# Design review of a nanobody against a Bacillaceae DUF2004 protein

The target was a DUF2004 domain-containing protein from Bacillaceae, and the sequence used may represent one domain of it. Its site consisted mainly of strands bearing hydrophobic and acidic side chains, together with nearby loop and helix residues.

Target sequence: MEEFVEWFVHMMKSKFGVEVQPERIGSESTELYHDEIDEALIPPNHLEKLPDPLLFQTLIYIDEEENEWIAGIVINEFSKEWLYIVWLKNGEAVSYSFLD

Starting nanobody sequence: QVQLVESGGALVQPGGSLRLSCAASGRRVSSLPRRWYRQAPGKEREWVAYISFLVDYTLYEDSVKGRFTISRDDARNTVYLQMNSLKPEDTAVYYCAAQRVYVPPSREYWGQGTQVTVSS

Predicted structure:
């Protein structure tokens, strides 16, 4: 939990120039099947390389301009490796990364 | 998969109070973020309130701020909407929805709605 928050604070500043108050970050862990996923947010050709179900760690922050920022990290359940990251702004994907 | 059932809608006088409930059942229902919507006759469905699964983060549509309060009871998998100082313009069918990140609205879960009527 704390490692995700520290990473999120760093990335929000370095990637988007947004200062984040760590105590206002929401975080959740969820399990989602491939057939539930919004293909506009996570393309099928990305999903096919990832486990089914997906184990997401999700971080959410609403900035001073009321923009909603979300980082979604797909994690291997057993190794705890981070497999994939998607960034959303106001419900739309703005960045993807595979992590090998 | 997940079923949402709203309850608590009633006829009340202006200035009255009412508490709506949204109970979830099924798999993986704990910690689902939930939203309340309402739809008045002849109008489009509009968002009312949101509660996050963590840190009791809440958001409200401007016309209900200070009058409505959303809350949750994780042990019962239930989200509540406390509505105070009710006005005739609050008359609508109120719907609960689970809006999960990465899931389109068309694949998300909705309740059947509960009628709230504010009238003399």
């Amino acid at each position: 939990m704390e490692e995700f928050v520290e990473w999120f604070v760093h990335m929000m500043k370095s990637k988007f120039g947004v200062e984040v108050q760590p105590e206002r970050i929401g975080s959740e862990s969820t399990e989602l099947y491939h057939d539930e996923i919004d293909e506009a947010l996570i393309p099928p050709n990305h999903l096919e390389k990832l486990p089914d179900p997906l184990l997401f760690q999700t971080l959410i922050y609403i900035d001073e301009e009321e923009n909603e920022w979300i980082a979604g990290i797909v994690i291997n359940e057993f190794s705890k490796e981070w497999l994939y990251i998607v960034w959303l702004k106001n419900g739309e994907a703005v960045s993807y990364s595979f992590l090998d | 998969q997940v079923q949402l059932v709203e309850s608590g809608g009633a006829l009340v006088q202006p200035g009255g109070s009412l508490r709506l409930s949204c109970a979830a059942s099924g798999r993986r229902v704990s910690s689902l973020p939930r939203r309340w919507y309402r739809q008045a006759p002849g109008k489009e469905r509009e968002w009312v309130a949101y509660i996050s699964f963590l840190v009791d983060y809440t958001l409200y549509e401007d016309s209900v701020k200070g009058r409505f309060t959303i809350s949750r009871d994780d042990a019962r998998n239930t989200v509540y909407l406390q509505m105070n100082s009710l006005k005739p313009e609050d008359t609508a069918v109120y719907y609960c929805a689970a809006q999960r990140v990465y899931v389109p609205p068309s694949r998300e879960y909705w309740g059947q709605g509960t009628q709230v009527t504010v009238s003399s």

All structures and binding effects described here were computed, not measured in a laboratory. Residues are numbered sequentially along each chain, without an antibody numbering scheme.

The 120-residue starting binder met the site with its three binding loops. CDR1 reached target Glu31, CDR2 lay against target Ser27, Glu28 and Ile62, and CDR3 covered the region around target Leu32 and Asp38. Each variant was made from the best design so far and compared with it.

## Tyr102Asn

Asparagine replaced binder Tyr102 in CDR3. The tyrosine had rested against target Leu32, Ile42, Phe56 and Leu88, hydrogen-bonded to Thr58, and paired its backbone with that of Asp38.

Should Tyr102Asn be adopted, the target was predicted to be held far more weakly, so the starting design stayed. The variant could not be placed reliably on the target. A short polar amide probably could not fill the hydrophobic space the ring had occupied.

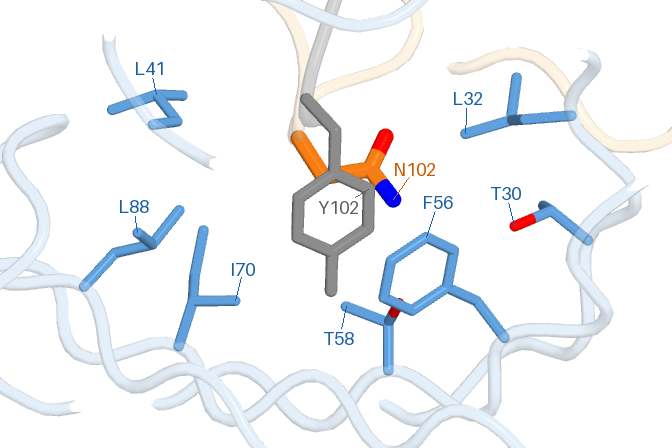
Tyr102Asn laid onto the earlier pose near target Leu32, Phe56, Thr58 and Leu88, with the old side chain gray, the new one orange and target residues blue. Dashes in these pictures mark polar contacts in a single prediction; the text goes by what most predictions agree on, which may be fewer bonds.

## Val101Ser, Tyr102Lys and Pro104Ala

This variant changed three CDR3 residues. Binder Val101 had touched target Ile70, Tyr102 had occupied its hydrophobic pocket, and Pro104 had leaned on target Asp38.

Set against the best design so far, it was a weaker predicted binder and was dropped. No dependable pose emerged. Burying a lysine charge among nonpolar residues was a plausible cost, although the edits were not separated.

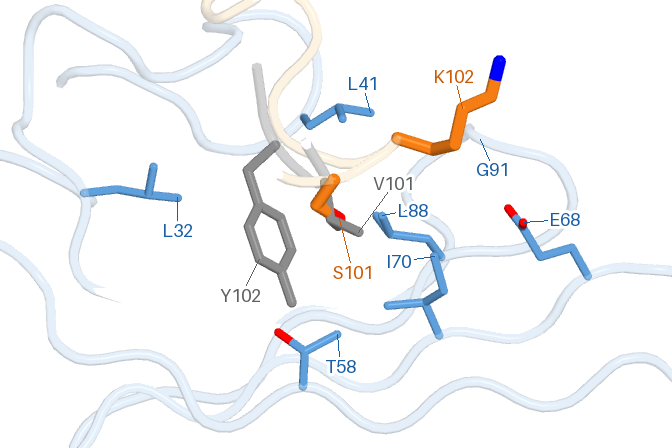
Tyr102Lys and Val101Ser laid onto the earlier pose, with target Leu32, Thr58, Ile70 and Leu88.

## Phe53Glu, Leu54Phe and Tyr57Phe

These edits fell in CDR2, where binder Phe53 had lain against target Ser27 and Glu28, Leu54 had grazed target Gly26, and Tyr57 had contacted target Ile62.

Predicted affinity following the edits was roughly maintained, and the starting design was kept. The binder shifted, bringing Phe54 onto target Ser27, Glu28, Thr58 and Ile60, and Phe57 onto target Ile25 and Gly26. Binder Tyr102 added contacts with target Ile37, Leu41 and Val86. However, binder Glu53 sat near target Glu28, and their repulsion may have offset the new packing.

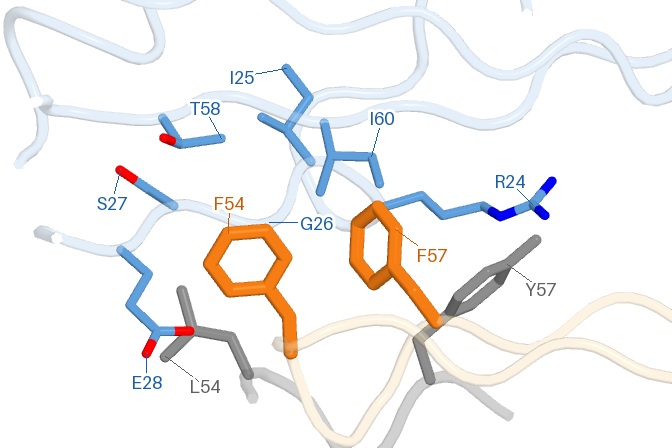
Leu54Phe and Tyr57Phe with target Ile25, Gly26, Ser27, Glu28, Thr58 and Ile60.

## Arg100Phe

Phenylalanine replaced binder Arg100, a CDR3 residue that had touched target Leu32 and formed a salt bridge with target Glu36.

Introducing Arg100Phe increased the predicted affinity, and this variant became the best design so far. Phe100 made no persistent target contact, so its own contacts did not explain the gain. Elsewhere, binder Arg28 hydrogen-bonded to the backbone of target Glu31, binder Leu54 settled against target Glu28 and Ile60, and binder Phe53 left target Ser27. The benefit may have come indirectly, through the seating of the loops.

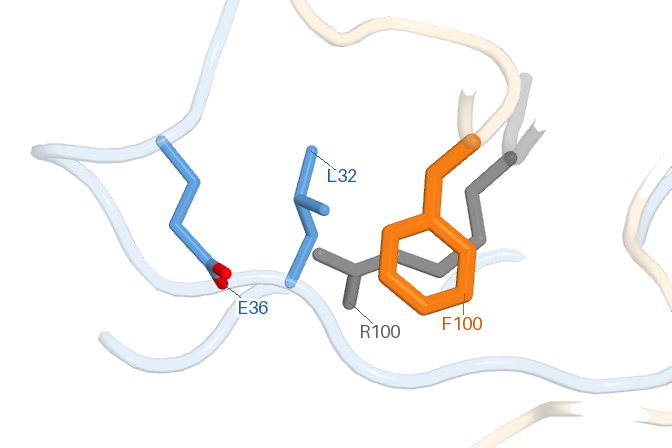
Arg100Phe with target Leu32 and Glu36.

## Ser30Arg, Pro33Tyr and Ser52Asn

In CDR1, binder Ser30 had only brushed target Glu28, and Pro33 had made no lasting contact. Binder Ser52 in CDR2 had just reached target Ile60 and Glu68.

With all three edits introduced, the prediction was tighter binding, and they were carried forward. Arg30 formed a salt bridge with target Glu28. Tyr33 and Asn52 both hydrogen-bonded to target Glu68, with the tyrosine also packing against it. Binder Leu32 and Val55 gained contact with target Ile60 as binder Phe53 lost it, and hydrogen bonds from binder Ser31 to target Glu28 and binder Tyr50 to target Glu68 disappeared. The new charge and donors probably served these glutamates better, though no single edit could be credited.

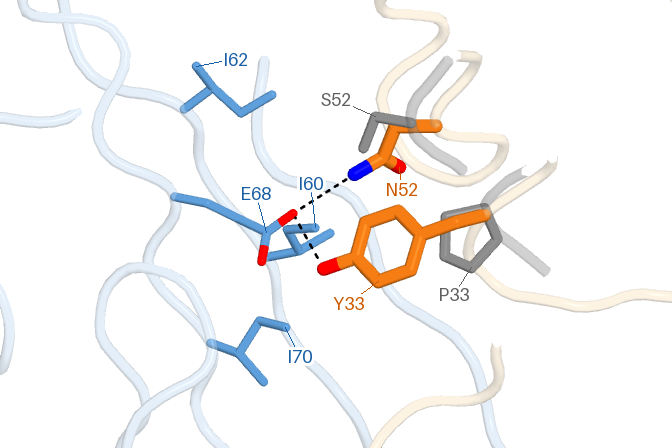
Ser52Asn and Pro33Tyr with target Ile60, Ile62, Glu68 and Ile70.

## Leu59Ile and Pro104Gly

Binder Leu59 in CDR2 had made glancing contact with target Glu66, while Pro104 in CDR3 had rested on target Ile37 and Asp38.

Were this pair adopted, the target was expected to be held much more weakly, so neither edit was kept. Ile59 packed against target Glu66 and Gly104 made a backbone hydrogen bond with target Glu36, but binder Leu32 lost target Ile60. Exchanging rigid proline for flexible glycine may have loosened CDR3, although Ile59 could also have contributed.

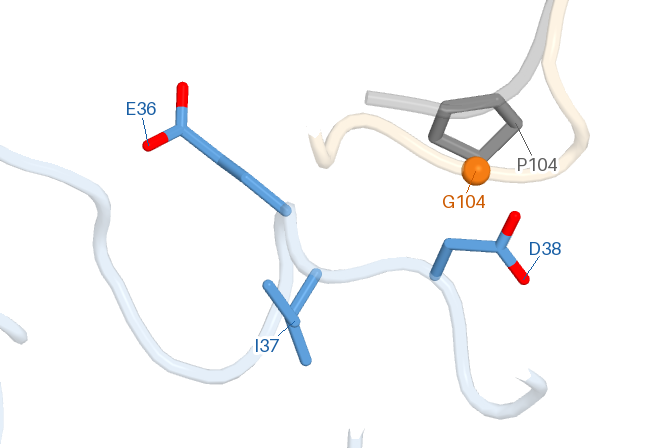
Pro104Gly with target Glu36, Ile37 and Asp38.

## Tyr57Met

Methionine replaced binder Tyr57 in CDR2, which by then lay against target Ile62 and hydrogen-bonded to target Glu66.

Compared with the best design so far, the variant was a far weaker binder in the prediction and was set aside. Met57 retained the Ile62 contact without the hydrogen bond, and binder Leu32 came away from target Ile60. A flexible nonpolar chain apparently could not substitute for a ring carrying a hydroxyl.

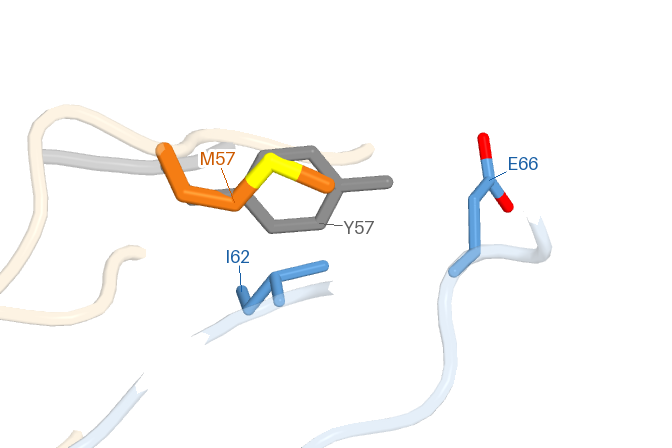
Tyr57Met with target Ile62 and Glu66.

## Tyr57Arg and Pro104Tyr

These edits changed both CDR2 and CDR3. Binder Tyr57 had engaged target Ile62 and Glu66, and binder Pro104 had touched target Ile37 and Asp38.

Computed affinity decreased sharply, and the edits were discarded. The pose was too uncertain to assign contacts. Loss of the tyrosine's packing, the proline's loop constraint, or both could have been responsible.

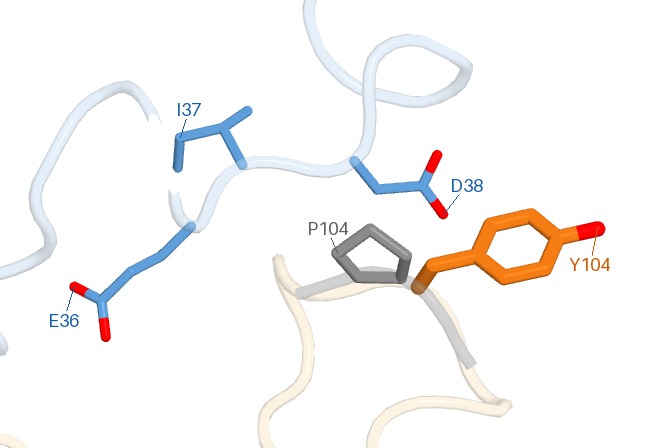
Pro104Tyr with target Glu36, Ile37 and Asp38.

## Val55Trp

Tryptophan replaced binder Val55, which had sat in CDR2 against target Ile60 and Ile62.

Introducing Val55Trp greatly decreased the modelled affinity, so valine stayed. Trp55 only skimmed target Arg24 and Ile25. Binder Phe53 regained target Ile60, but binder Asn52 lost its hydrogen bond to target Glu68. The indole was probably too large for the space beside the isoleucines.

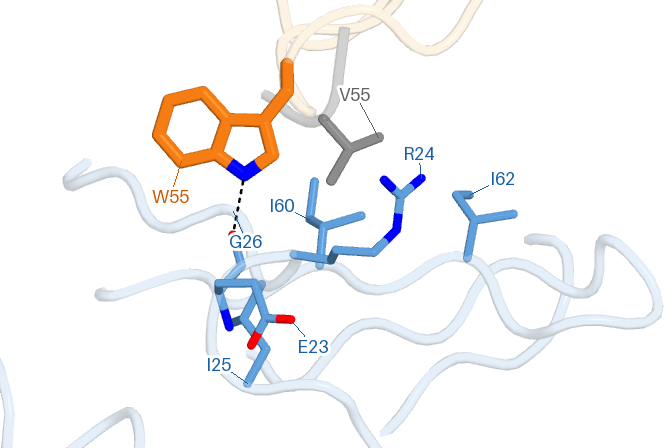
Val55Trp with target Arg24, Ile25, Ile60 and Ile62.

## Asn52Trp, Val55Ser and Tyr102Arg

Binder Asn52 had hydrogen-bonded to target Glu68, and Val55 had covered target Ile60 and Ile62. Binder Tyr102 had nestled among target Leu32, Phe56, Ile70, Gly72 and Leu88, keeping its bonds to Thr58 and Asp38.

When these edits went in, much looser binding was predicted, and none was retained. No trustworthy pose was found. Each was a plausible mismatch, placing bulk at a polar contact, a small polar group on hydrophobic surface, or charge in a nonpolar pocket.

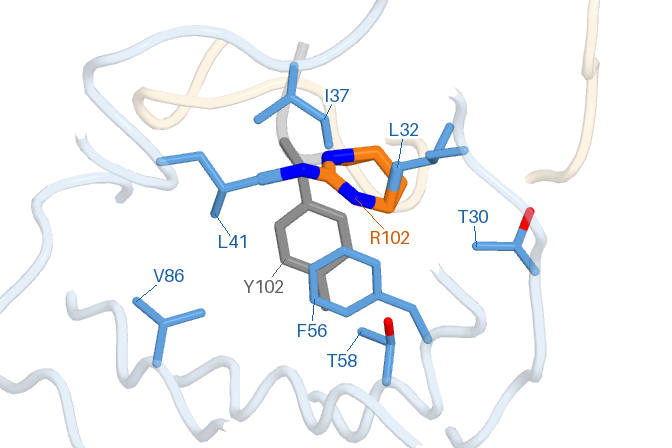
Tyr102Arg with target Leu32, Leu41, Phe56 and Thr58.

## Phe53Ala and Val103Ala

Alanine replaced binder Phe53 in CDR2, which no longer had a consistent target contact, and Val103 in CDR3, which had lightly touched target Leu32, Glu36 and Asp38.

With both edits adopted, the target was predicted to be held far more tightly, making this the best design so far. Ala53 merely grazed target Ile60, as Ala103 did target Glu36 and Asp38. In CDR1, binder Arg28, Arg30 and Ser31 gained packing against target Glu31, Glu28 and Thr30, respectively, while binder Leu32 lost target Ile60. Trimming little-used bulk may have let CDR1 settle closer, but neither edit was tested alone.

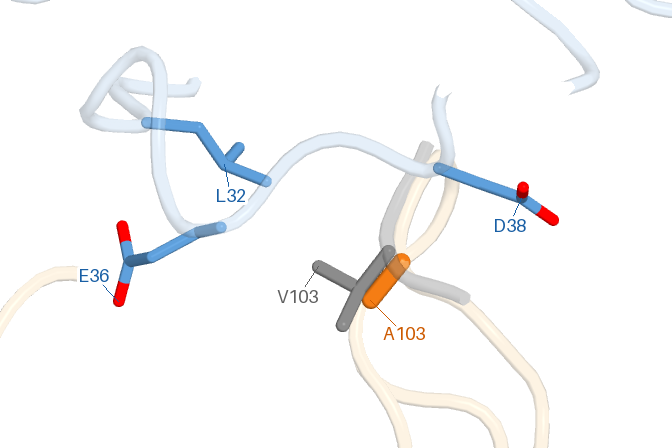
Val103Ala with target Leu32, Glu36 and Asp38.

## Ser31Asn and Tyr102Ser

Binder Ser31 in CDR1 had contacted target Thr30. Binder Tyr102 had filled its pocket, both packing against and hydrogen-bonding to target Thr58.

Set against the best design so far, this variant was a much weaker predicted binder and went no further. Its placement was unresolved. Serine kept a hydroxyl but probably lacked the reach and surface of tyrosine, and the effect of Asn31 remained unknown.

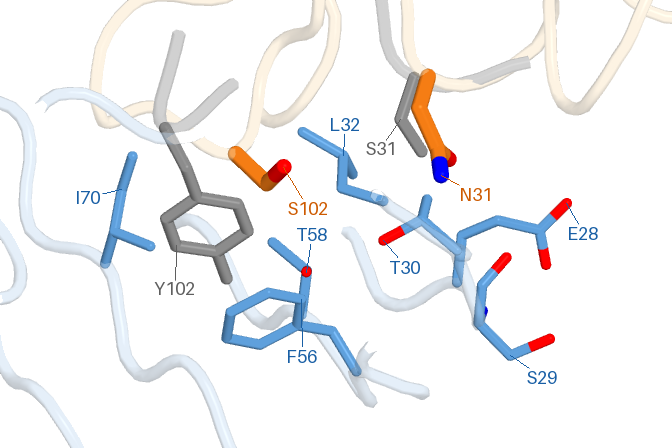
Tyr102Ser and Ser31Asn laid onto the earlier pose, with target Thr30, Leu32, Phe56 and Thr58.

## Tyr33Leu, Leu54Gly and Tyr102Phe

This variant altered every binding loop. Binder Tyr33 had bonded to target Glu68, Leu54 had spanned target Gly26, Ser27, Glu28, Thr58 and Ile60, and Tyr102 had bonded to target Thr58 within the pocket.

Expected affinity fell steeply following these edits, which were not kept. No reliable pose was available to explain the fall. Removing both hydroxyls and the leucine side chain probably cost hydrogen bonds and packing together, leaving open whether Phe102 alone would be tolerated.

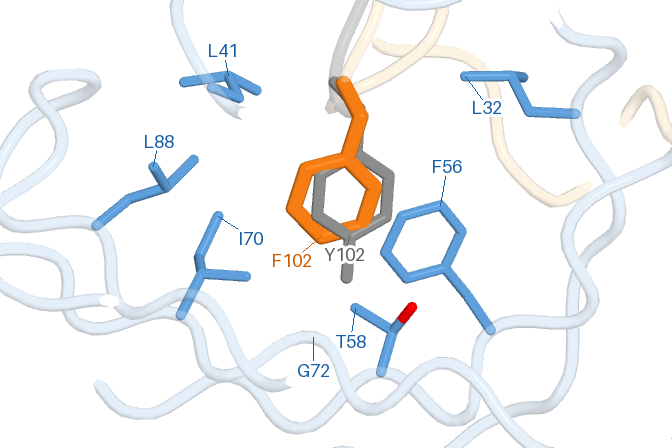
Tyr102Phe with target Leu32, Phe56, Thr58, Ile70 and Leu88.

## Tyr57Asn

Asparagine replaced binder Tyr57, which had packed against target Ile62 and Glu66 and hydrogen-bonded to the latter.

Introducing Tyr57Asn lowered the predicted affinity greatly, and tyrosine remained. Asn57 still touched target Ile62, and binder Arg27 gained contact with target Tyr33, but the interactions with target Glu66 were gone. The amide was probably too short to reach that carboxylate.

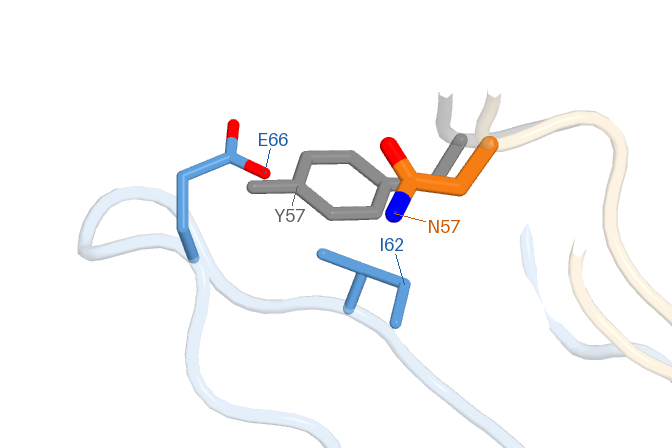
Tyr57Asn with target Ile62 and Glu66.

## Tyr57Lys and Pro105Arg

Basic residues replaced binder Tyr57, the partner of target Ile62 and Glu66, and binder Pro105 in CDR3, which had brushed target Asp38.

With both introduced, the modelled result was far looser binding, and the pair was dropped. Arg105 found no stable partner. Lys57 kept contact with target Ile62 and made both a salt bridge to target Glu66 and a hydrogen bond to its backbone. These favorable-looking contacts did not explain the outcome, which may have reflected the lost rigidity of tyrosine, proline or both.

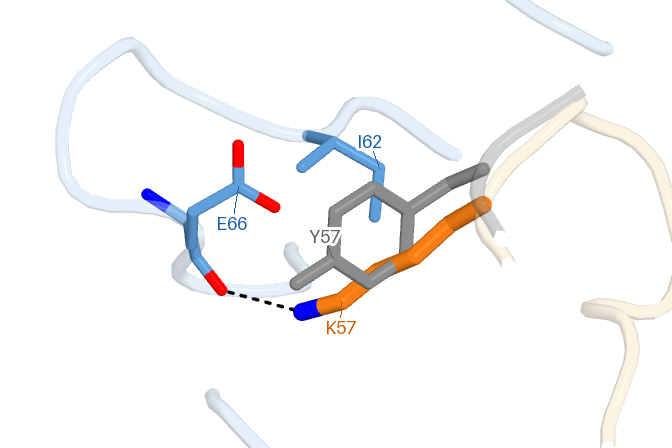
Tyr57Lys with target Ile62 and Glu66.

## Leu54Phe

Phenylalanine replaced binder Leu54 in CDR2, which had lain across target Gly26, Ser27, Glu28, Thr58 and Ile60.

Should Leu54Phe be adopted, the target was predicted to be held far more weakly, so leucine was retained. Phe54 touched target Glu28, Thr30, Thr58 and Ile60 but left Gly26 and Ser27. Binder Arg30, Val55 and Phe100 lost their packing against target Glu28, Ile60 and Leu32, respectively. The larger ring probably disturbed this fit. Its earlier appearance in a roughly neutral variant had involved different neighbors and a shifted pose.

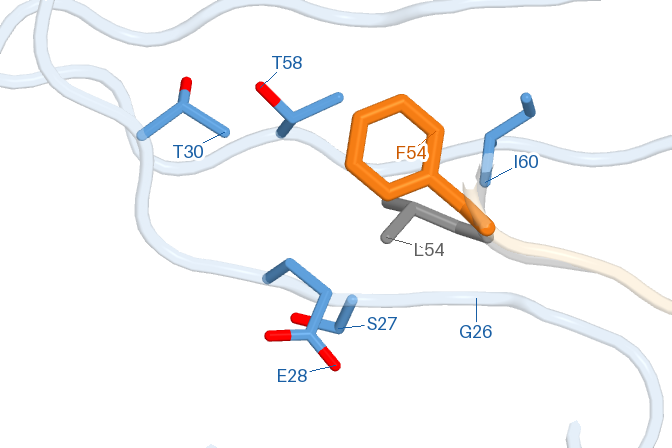
Leu54Phe with target Gly26, Ser27, Glu28, Thr30, Thr58 and Ile60.

## The final design

The best design overall carried Ser30Arg, Pro33Tyr, Ser52Asn, Phe53Ala, Arg100Phe and Val103Ala. It was predicted to bind far better than the starting nanobody, and its interface was modelled with confidence.

Final nanobody sequence: QVQLVESGGALVQPGGSLRLSCAASGRRVRSLYRRWYRQAPGKEREWVAYINALVDYTLYEDSVKGRFTISRDDARNTVYLQMNSLKPEDTAVYYCAAQFVYAPPSREYWGQGTQVTVSS

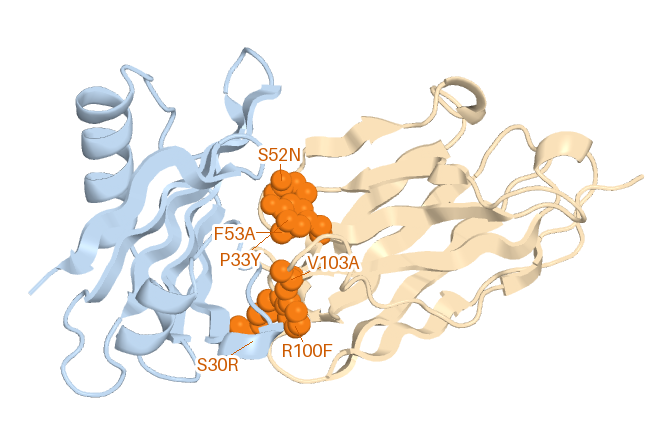
The whole final complex, with the target pale blue, the binder pale orange and side chains that differ from the start as orange spheres.

## What this target wants from a binder

The predictions favored tyrosine at binder position 102, with its ring among target Leu32, Phe56, Ile70 and Leu88, a hydrogen bond to Thr58 and backbone pairing with Asp38. In CDR2 they favored moderately sized aliphatic residues, Leu54 and Val55, over target Ile60, along with Tyr57 spanning target Ile62 and Glu66.

The acidic surroundings suited positive charges and hydrogen-bond donors. In the final model, binder Arg27 and Arg30 formed salt bridges with target Glu31 and Glu28, binder Tyr33 and Asn52 shared target Glu68, and binder Arg107 bonded to the backbone of target Asp35. Charge pairing was no guarantee, however, since phenylalanine outperformed a salt-bridging arginine at binder position 100. Alanines at 53 and 103 were favored as a pair.

Within the binder, the predictions argued against small polar or charged residues at 102, flexible or short replacements at 57, and added bulk at 54 or 55 in this pose. They also supported keeping Pro104 and Pro105, although those were changed only alongside other edits.